Substitutions in a minibinder against Bacillus subtilis YokK

The target was the SPbeta prophage-derived uncharacterized protein YokK of Bacillus subtilis.

Target sequence: MSFTKIEQKLKEFTIDAGRYPSINTNEQLKELEMNIGNQLPSDYKDFLKKYGGCYLESKKTTDEIEYDVCYKPLEKDPWMGKGDDTQLLEGFYGLANDHNSLQKAIDTYSDRFPRNIIPIASSAGGNEICMDIDNGKILFWDHELSHPDKDFFLIANSFEEFVFSLVDEPIEADKEDDGILYIELDDDLLSS

Starting binder: GAKIVFNPNTGKTVEVNLPPDLSSGRTVRVRLRVTLRRLDGALHPYIEVRPLNATDDELREVVEFLVRVIRRSYPNAEVYSQENKIKAIIR

Modelled complex:
């Protein structure tokens, strides 16, 4: 699989990589694979080494309006609207021991996910973008639809396909407004 | 006191500049991304707190501060956080 094609696609976006530079990334990846009991796809490992935990933004983002990055799943989650083709990519987990730690995310879901399924990125509303480490498929987990027979929906057949499915959030001319209508801060925040 | 009001029908990203409160008077900057979390047929705020200049310790304090502000603004809400994510169930 060609990591160069992934790099070229990702240049379509602004990438805000993790706060800690990756140190000993080969050792971290070896430990990760030991903990999950399987090898990761080589293109995903290359991604983790180069970008780590990161956020993607549309280059259309302005000082006033942030436009997100989305993906087009192969299989629609039942809660997607009939006109909706895309889901939100919030951010990728990575190798640093910070708020976007991949290992912490795996541990969080270790008693809820099948053993071959790991989270690799977050989506809107506490949903997760996951990888099936047995076959490399990328799956969507809907936190509310978790039930015995259908907990995961196919996003892409590989990490490379997932990356190639990334698009800018559509611009909606008459869409208002914000998820926070009002914030008032005062001096009580300044603790002595 | 500080106050926050969510739009129950939409999500949005907001950059918030918090006043200095840790040690050196430095302004801590974060970006809040609010999306909607479906639970039992209703939509609730789900907040991702993205650090712009914050250290991990500062980010943790911002999350704790935001949880307190949400609880003050919505006294009956159930508010949970993990790492940089906050979910509020406002009934």
């Amino acid at each position: 699989m060609s990591f160069t094609k992934i790099e070229q696609k990702l240049k379509e976006f602004t990438i805000d990589a993790g706060r800690y530079p990756s140190i000993n990334t080969n050792e971290q990846l070896k430990e990760l694979e030991m903990n999950i009991g399987n090898q990761l796809p080589s293109d995903y490992k290359d991604f983790l080494k180069k970008y780590g935990g990161c956020y993607l933004e549309s280059k259309k983002t302005t000082d006033e309006i942030e436009y997100d990055v989305c993906y087009k799943p192969l299989e629609k989650d039942p809660w997607m609207g009939k006109g909706d083709d895309t889901q939100l990519l919030e951010g990728f987990y990575g190798l640093a021991n910070d708020h976007n730690s991949l290992q912490k995310a795996i541990d969080t879901y270790s008693d809820r996910f099948p053993r071959n399924i790991i989270p690799i990125a977050s989506s809107a509303g506490g949903n997760e973008i996951c990888m099936d480490i047995d076959n490399g498929k990328i799956l969507f987990w809907d936190h509310e639809l978790s039930h015995p027979d259908k907990d995961f929906f196919l996003i892409a057949n590989s990490f490379e396909e997932f990356v190639f499915s990334l698009v800018d959030e559509p611009i909606e001319a008459d869409k208002e407004d914000d998820g926070i209508l009002y914030i008032e801060l005062d001096d009580d925040l300044l603790s002595s | 006191g500080a106050k926050i009001v969510f739009n129950p029908n939409t999500g949005k990203t907001v950059e918030v500049n918090l006043p200095p409160d840790l040690s050196s008077g430095r302004t801590v900057r974060v970006r809040l991304r609010v999306t909607l979390r479906r639970l039992d047929g209703a939509l609730h705020p789900y907040i991702e707190v993205r650090p712009l200049n914050a250290t991990d310790d500062e980010l943790r304090e911002v999350v704790e501060f935001l949880v307190r502000v949400i609880r003050r603004s919505y006294p009956n809400a159930e508010v949970y956080s993990q790492e940089n994510k906050i979910k509020a169930i406002i009934r």

Every structure and outcome described here was computed, and none was measured.

1. The first variant carried V14→I/N84→Q. Binder V14 had no stable partner, while loop residue N84 rested against target H99. The pair was predicted to be neutral, so the starting design remained the baseline. Q84 kept that contact and hydrogen-bonded to target N100, and I14 grazed the target's tail. The binder shifted and lost a salt bridge to target E66, perhaps offsetting the gains.

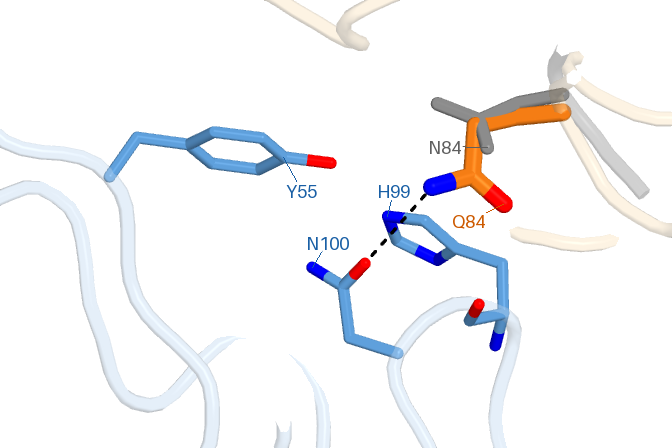
N84→Q near target Y55, H99 and N100, with the old side chain gray, the new one orange and target residues blue. In every panel, a dashed line is a polar contact in that particular model; the text goes by what most predictions agree on, which may be fewer bonds.

2. P19→V/L32→R/L39→K replaced binder residues that lightly touched target L185, I183 and E144, respectively. Predicted binding was greatly reduced. The binder could not be placed reliably, so contacts offered no explanation. Two new charges at hydrophobic positions of the third strand may have disturbed its fold.

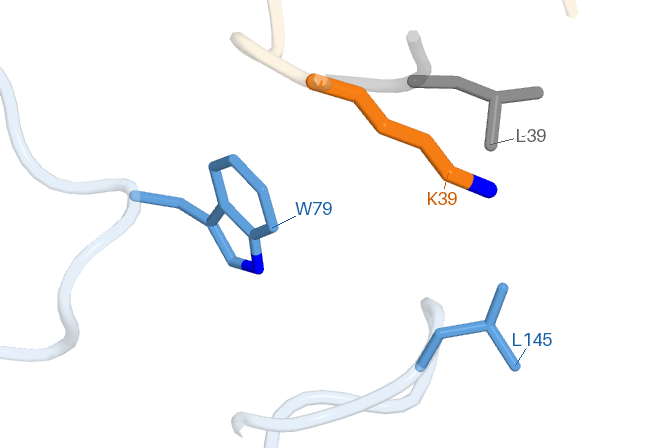
L39→K near target W79 and L145, with the old binder overlaid on the new pose.

3. Next came T35→M/F65→L/E83→Q. Binder T35 had hydrogen-bonded to the backbone of target G125, helix residue F65 lay against target L185 and L189, and E83 formed a salt bridge with target K104. The combination was predicted to be deleterious. M35 traded its hydrogen bond for contact with target A124, L65 reached only target L189, and uncharged Q83 lost the bridge. Any of these losses could have mattered.

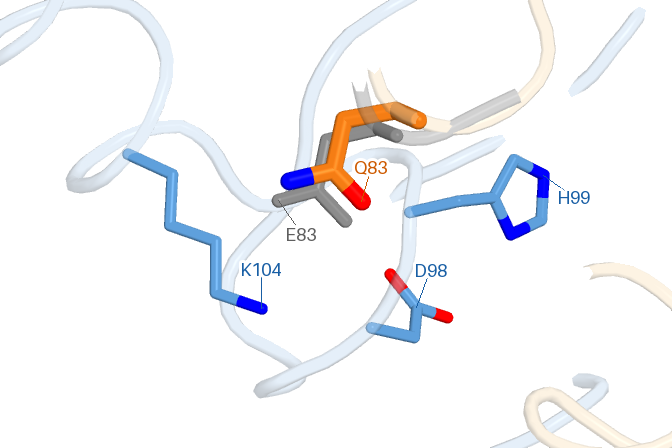
E83→Q beside target D98, H99 and K104.

4. K3→F/P20→F/Y46→K altered binder K3, which ran alongside target Y182 and E184, the unengaged P20, and Y46, which covered target G125 and G126. Predicted binding was sharply reduced. No trustworthy arrangement emerged, leaving the cause open. Glycines expose backbone that a flat ring can cover, so lysine may have been a poor replacement for Y46.

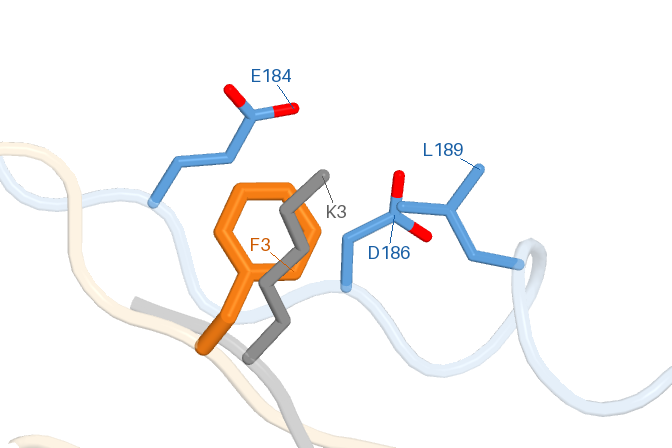
K3→F near target E184, D186 and L189, with the old binder overlaid on the new pose.

5. In P19→S/R33→Y/Q82→H, the original binder residues had brushed target L185, formed salt bridges with target E66 and D68, and hydrogen-bonded to target T108, respectively. The variant was predicted to be strongly deleterious. Y33 lay against target Y55, D68 and E90, while S19 and H82 made only faint contacts. An uncharged ring among acidic groups may have fitted poorly, though its effect was not isolated.

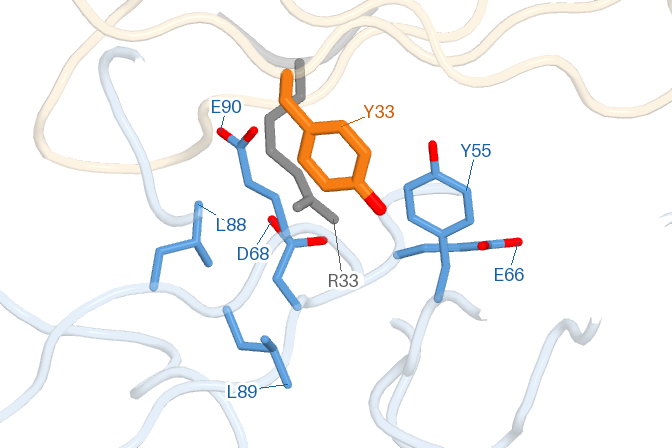
R33→Y among target Y55, E66, D68 and E90.

6. A2→S/K3→R changed the binder's N-terminus, where A2 touched target L185 and K3 met target Y182 and E184. Predicted binding improved, and this variant became the baseline. S2 made a backbone hydrogen bond with target L185, R3 kept both neighbours, and binder R31 gained a salt bridge to target D68. The benefit may have come from a shift of the whole binder more than from either side chain.

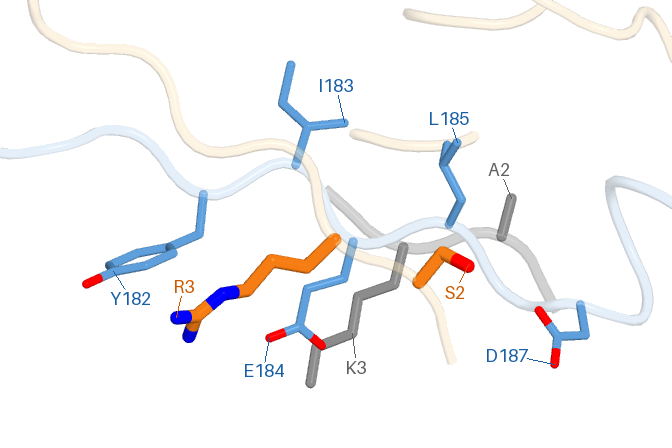
A2→S/K3→R along target Y182 to L185, with the old binder overlaid on the new pose.

7. V5→T/N7→R/K87→Y followed. Binder V5 sat against target I180 and Y182, N7 had no lasting contact, and K87 paired with target E144. This set was predicted to be deleterious. T5 kept its neighbours and R7 bridged to target D178, but Y87 found no stable partner. Binder R31 and R33 also lost salt bridges to target E57 and E169, which plausibly outweighed the gains.

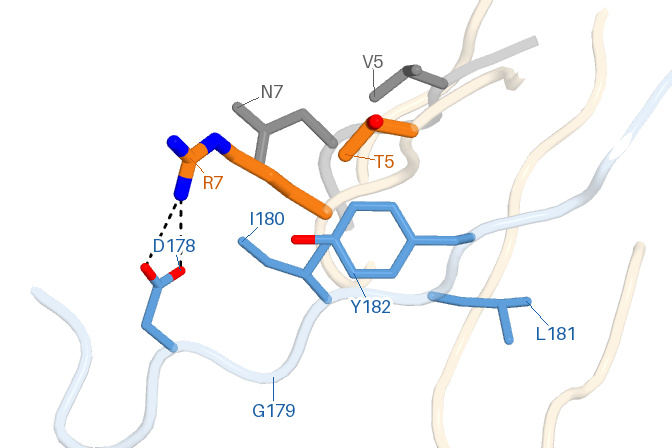
V5→T/N7→R along target D178 to Y182.

8. R3→K/D21→R/E48→S involved binder R3, beside target Y182 and E184, the unengaged D21, and E48, which hydrogen-bonded to target G125 but sat near the like charge of target E90. Predicted binding was essentially unchanged, and the baseline stood. K3 formed a salt bridge with target E184, R21 reached target L189 and L190, and S48 hydrogen-bonded to target E90. Rearranged backbone pairing at the binder's N-terminus may have cancelled any relief from repulsion.

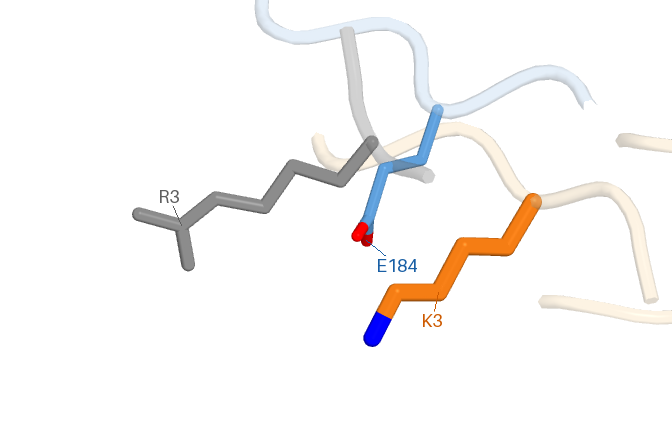
R3→K beside target E184, with the old binder overlaid on the new pose.

9. R3→K/E48→A again replaced the arginine next to target Y182 and E184 and the glutamate facing target E90. The predicted effect was neutral, and neither substitution was kept. K3 bridged to target D186, while A48 scarcely reached target E90. Removing the repulsion apparently was not enough in this combination.

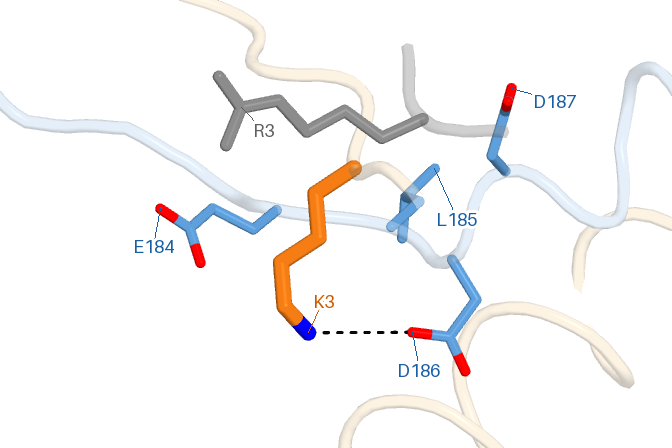
R3→K along target E184 to D187, with the old binder overlaid on the new pose.

10. Before P45→M/E48→K/P51→Y, binder P45 skimmed target L181, E48 faced target E90, and P51 leaned on target H99. Predicted binding was reduced. M45 grazed target I183, K48 hydrogen-bonded to target S122 without forming a salt bridge to E90, and Y51 hydrogen-bonded to target R19, D98 and H99. These contacts did not explain the decline, but losing two prolines might have loosened the binder's backbone.

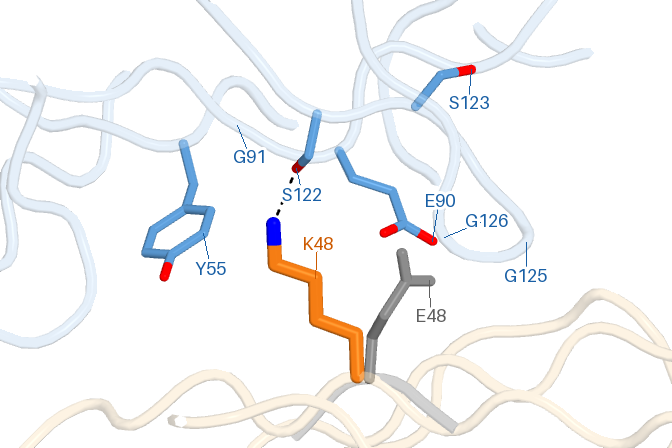
E48→K near target Y55, E90 and S122.

11. S2→R/I4→L/E48→F altered two binder residues whose backbones paired with target L185 and I183, plus the glutamate opposite target E90. With predicted binding about unchanged, the baseline was retained. R2 and L4 preserved the pairing, consistent with bonds that need no particular side chain. F48 lay against target Y55 and E90, while hydrogen bonds elsewhere were both gained and lost.

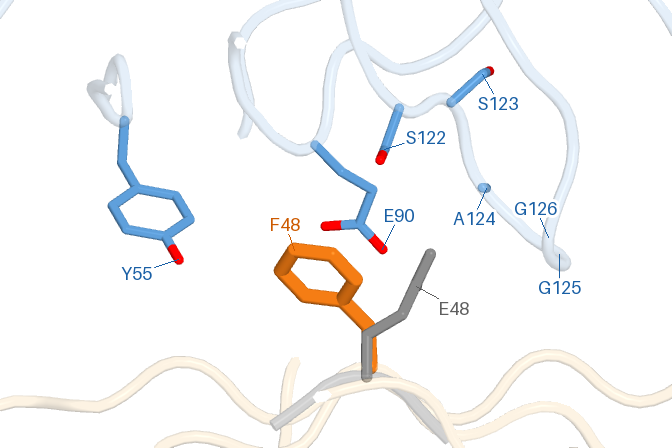
E48→F near target Y55, E90 and G125.

12. V5→T/E48→F/I70→V replaced the binder valine against target I180 and Y182, the glutamate near target E90, and a helix residue without a steady partner. The variant was predicted to be slightly beneficial and became the baseline. T5 hydrogen-bonded to target E184, F48 met target Y55 and E90, and V70 just reached target L185. Binder S2 switched its backbone partner to target D187. Since T5 and F48 had each appeared without benefit, the gain probably depended on V70 or on the combination.

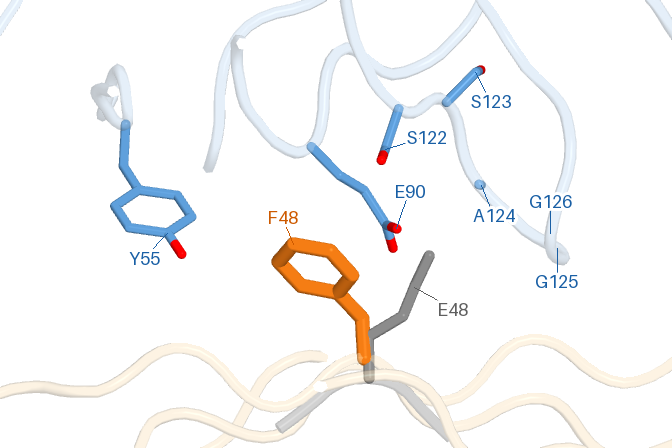
E48→F beside target Y55, E90 and S122 to G126.

13. The next variant was F6→W/R33→N/Y74→R. Binder F6 and Y74 had engaged target residues I183 to L185, and R33 had bridged to target D68 and E169. These substitutions were predicted to be neutral overall and were dropped. W6 touched target I183, R74 touched target L181, and N33 hydrogen-bonded to target D68 and E90. Hydrogen bonds from a compact polar residue may thus have stood in for the salt bridges.

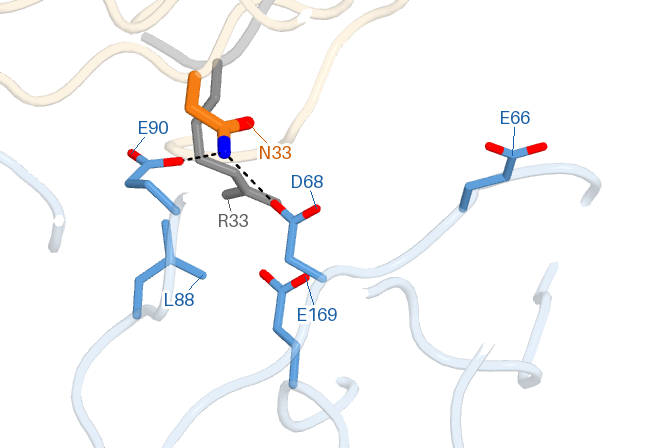
R33→N among target D68, L88, E90 and E169.

14. N7→R/G11→S/K87→Y changed binder N7 and G11, in glancing contact around target Y182 and E66, and K87, which bonded to target H143 and E144. Predicted binding improved slightly, giving a new baseline. R7 lay on target Y182, S11 hydrogen-bonded to target D68, and Y87 covered target G126 and H143. Binder R37 took up a salt bridge with target E144. R7 and Y87 had been part of the poorer variant 7, so S11 or the altered baseline probably made the difference.

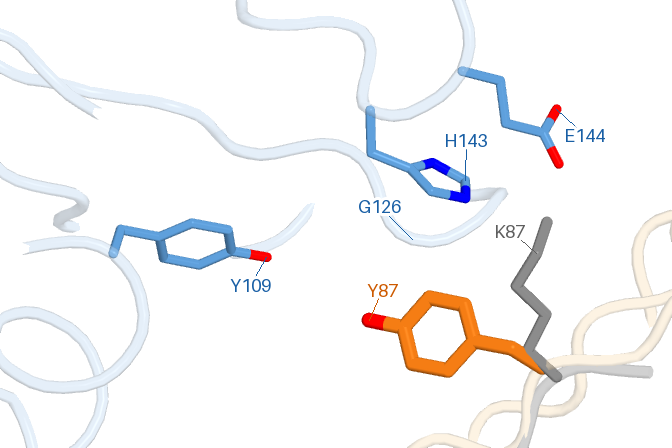
K87→Y near target Y109, G126, H143 and E144.

15. S11→Y/N17→P/F65→R replaced the binder serine bonded to target D68, an asparagine brushing the target's tail, and the phenylalanine against target L189 and L190. The result was predicted to be deleterious. Y11 kept the hydrogen bond and P17 touched target S191 and S192, but R65 offered only a hydrogen bond to the backbone of target L189. As in variant 3, lost hydrophobic packing at position 65 was a plausible cause, though not an isolated one.

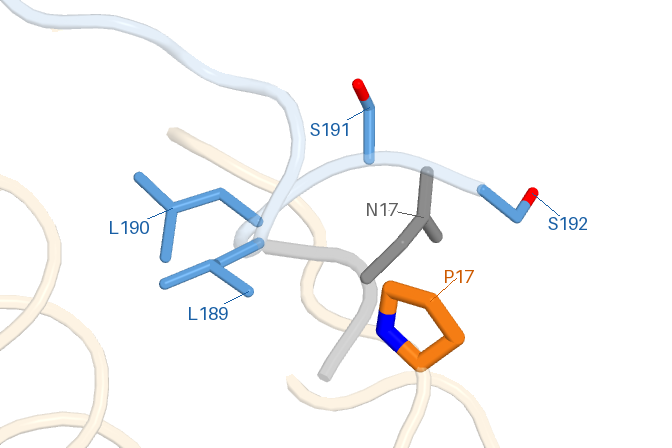
N17→P beside target L189 to S192.

The best design was variant 14, carrying A2→S/K3→R/V5→T/N7→R/G11→S/E48→F/I70→V/K87→Y. Its interface was modelled with confidence, and its predicted binding was greatly improved over the start.

Final binder: GSRITFRPNTSKTVEVNLPPDLSSGRTVRVRLRVTLRRLDGALHPYIFVRPLNATDDELREVVEFLVRVVRRSYPNAEVYSQENKIYAIIR

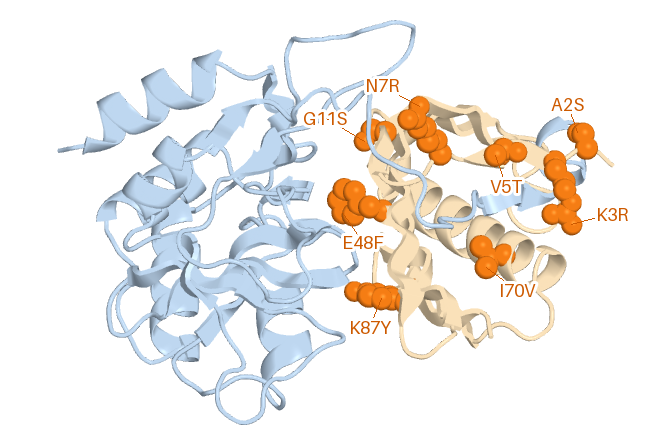
The final complex, with the target pale blue, the binder pale orange and substituted side chains as orange spheres.

The predictions favor a binder that pairs a strand with the target's C-terminal tail and covers its hydrophobic residues. The backbones of binder I4 and F6 bonded to target L185 and I183, while a large aromatic residue at position 65 suited target L189 and L190. They also favor arginines at binder positions 31, 33, 37 and 50, facing acidic target residues such as E57, D68 and E144, although asparagine was tolerated at 33. Rings at binder positions 46, 48 and 87 fitted the surface around target G125, G126, Y55 and H143.

The predictions argue against replacing F65 or Y46, putting tyrosine at 33, charging L32 and L39, or removing P45 and P51 from the binder. Each warning came from grouped substitutions, and the same substitution could fare differently with other partners, so a new contact alone was a poor guide to predicted binding.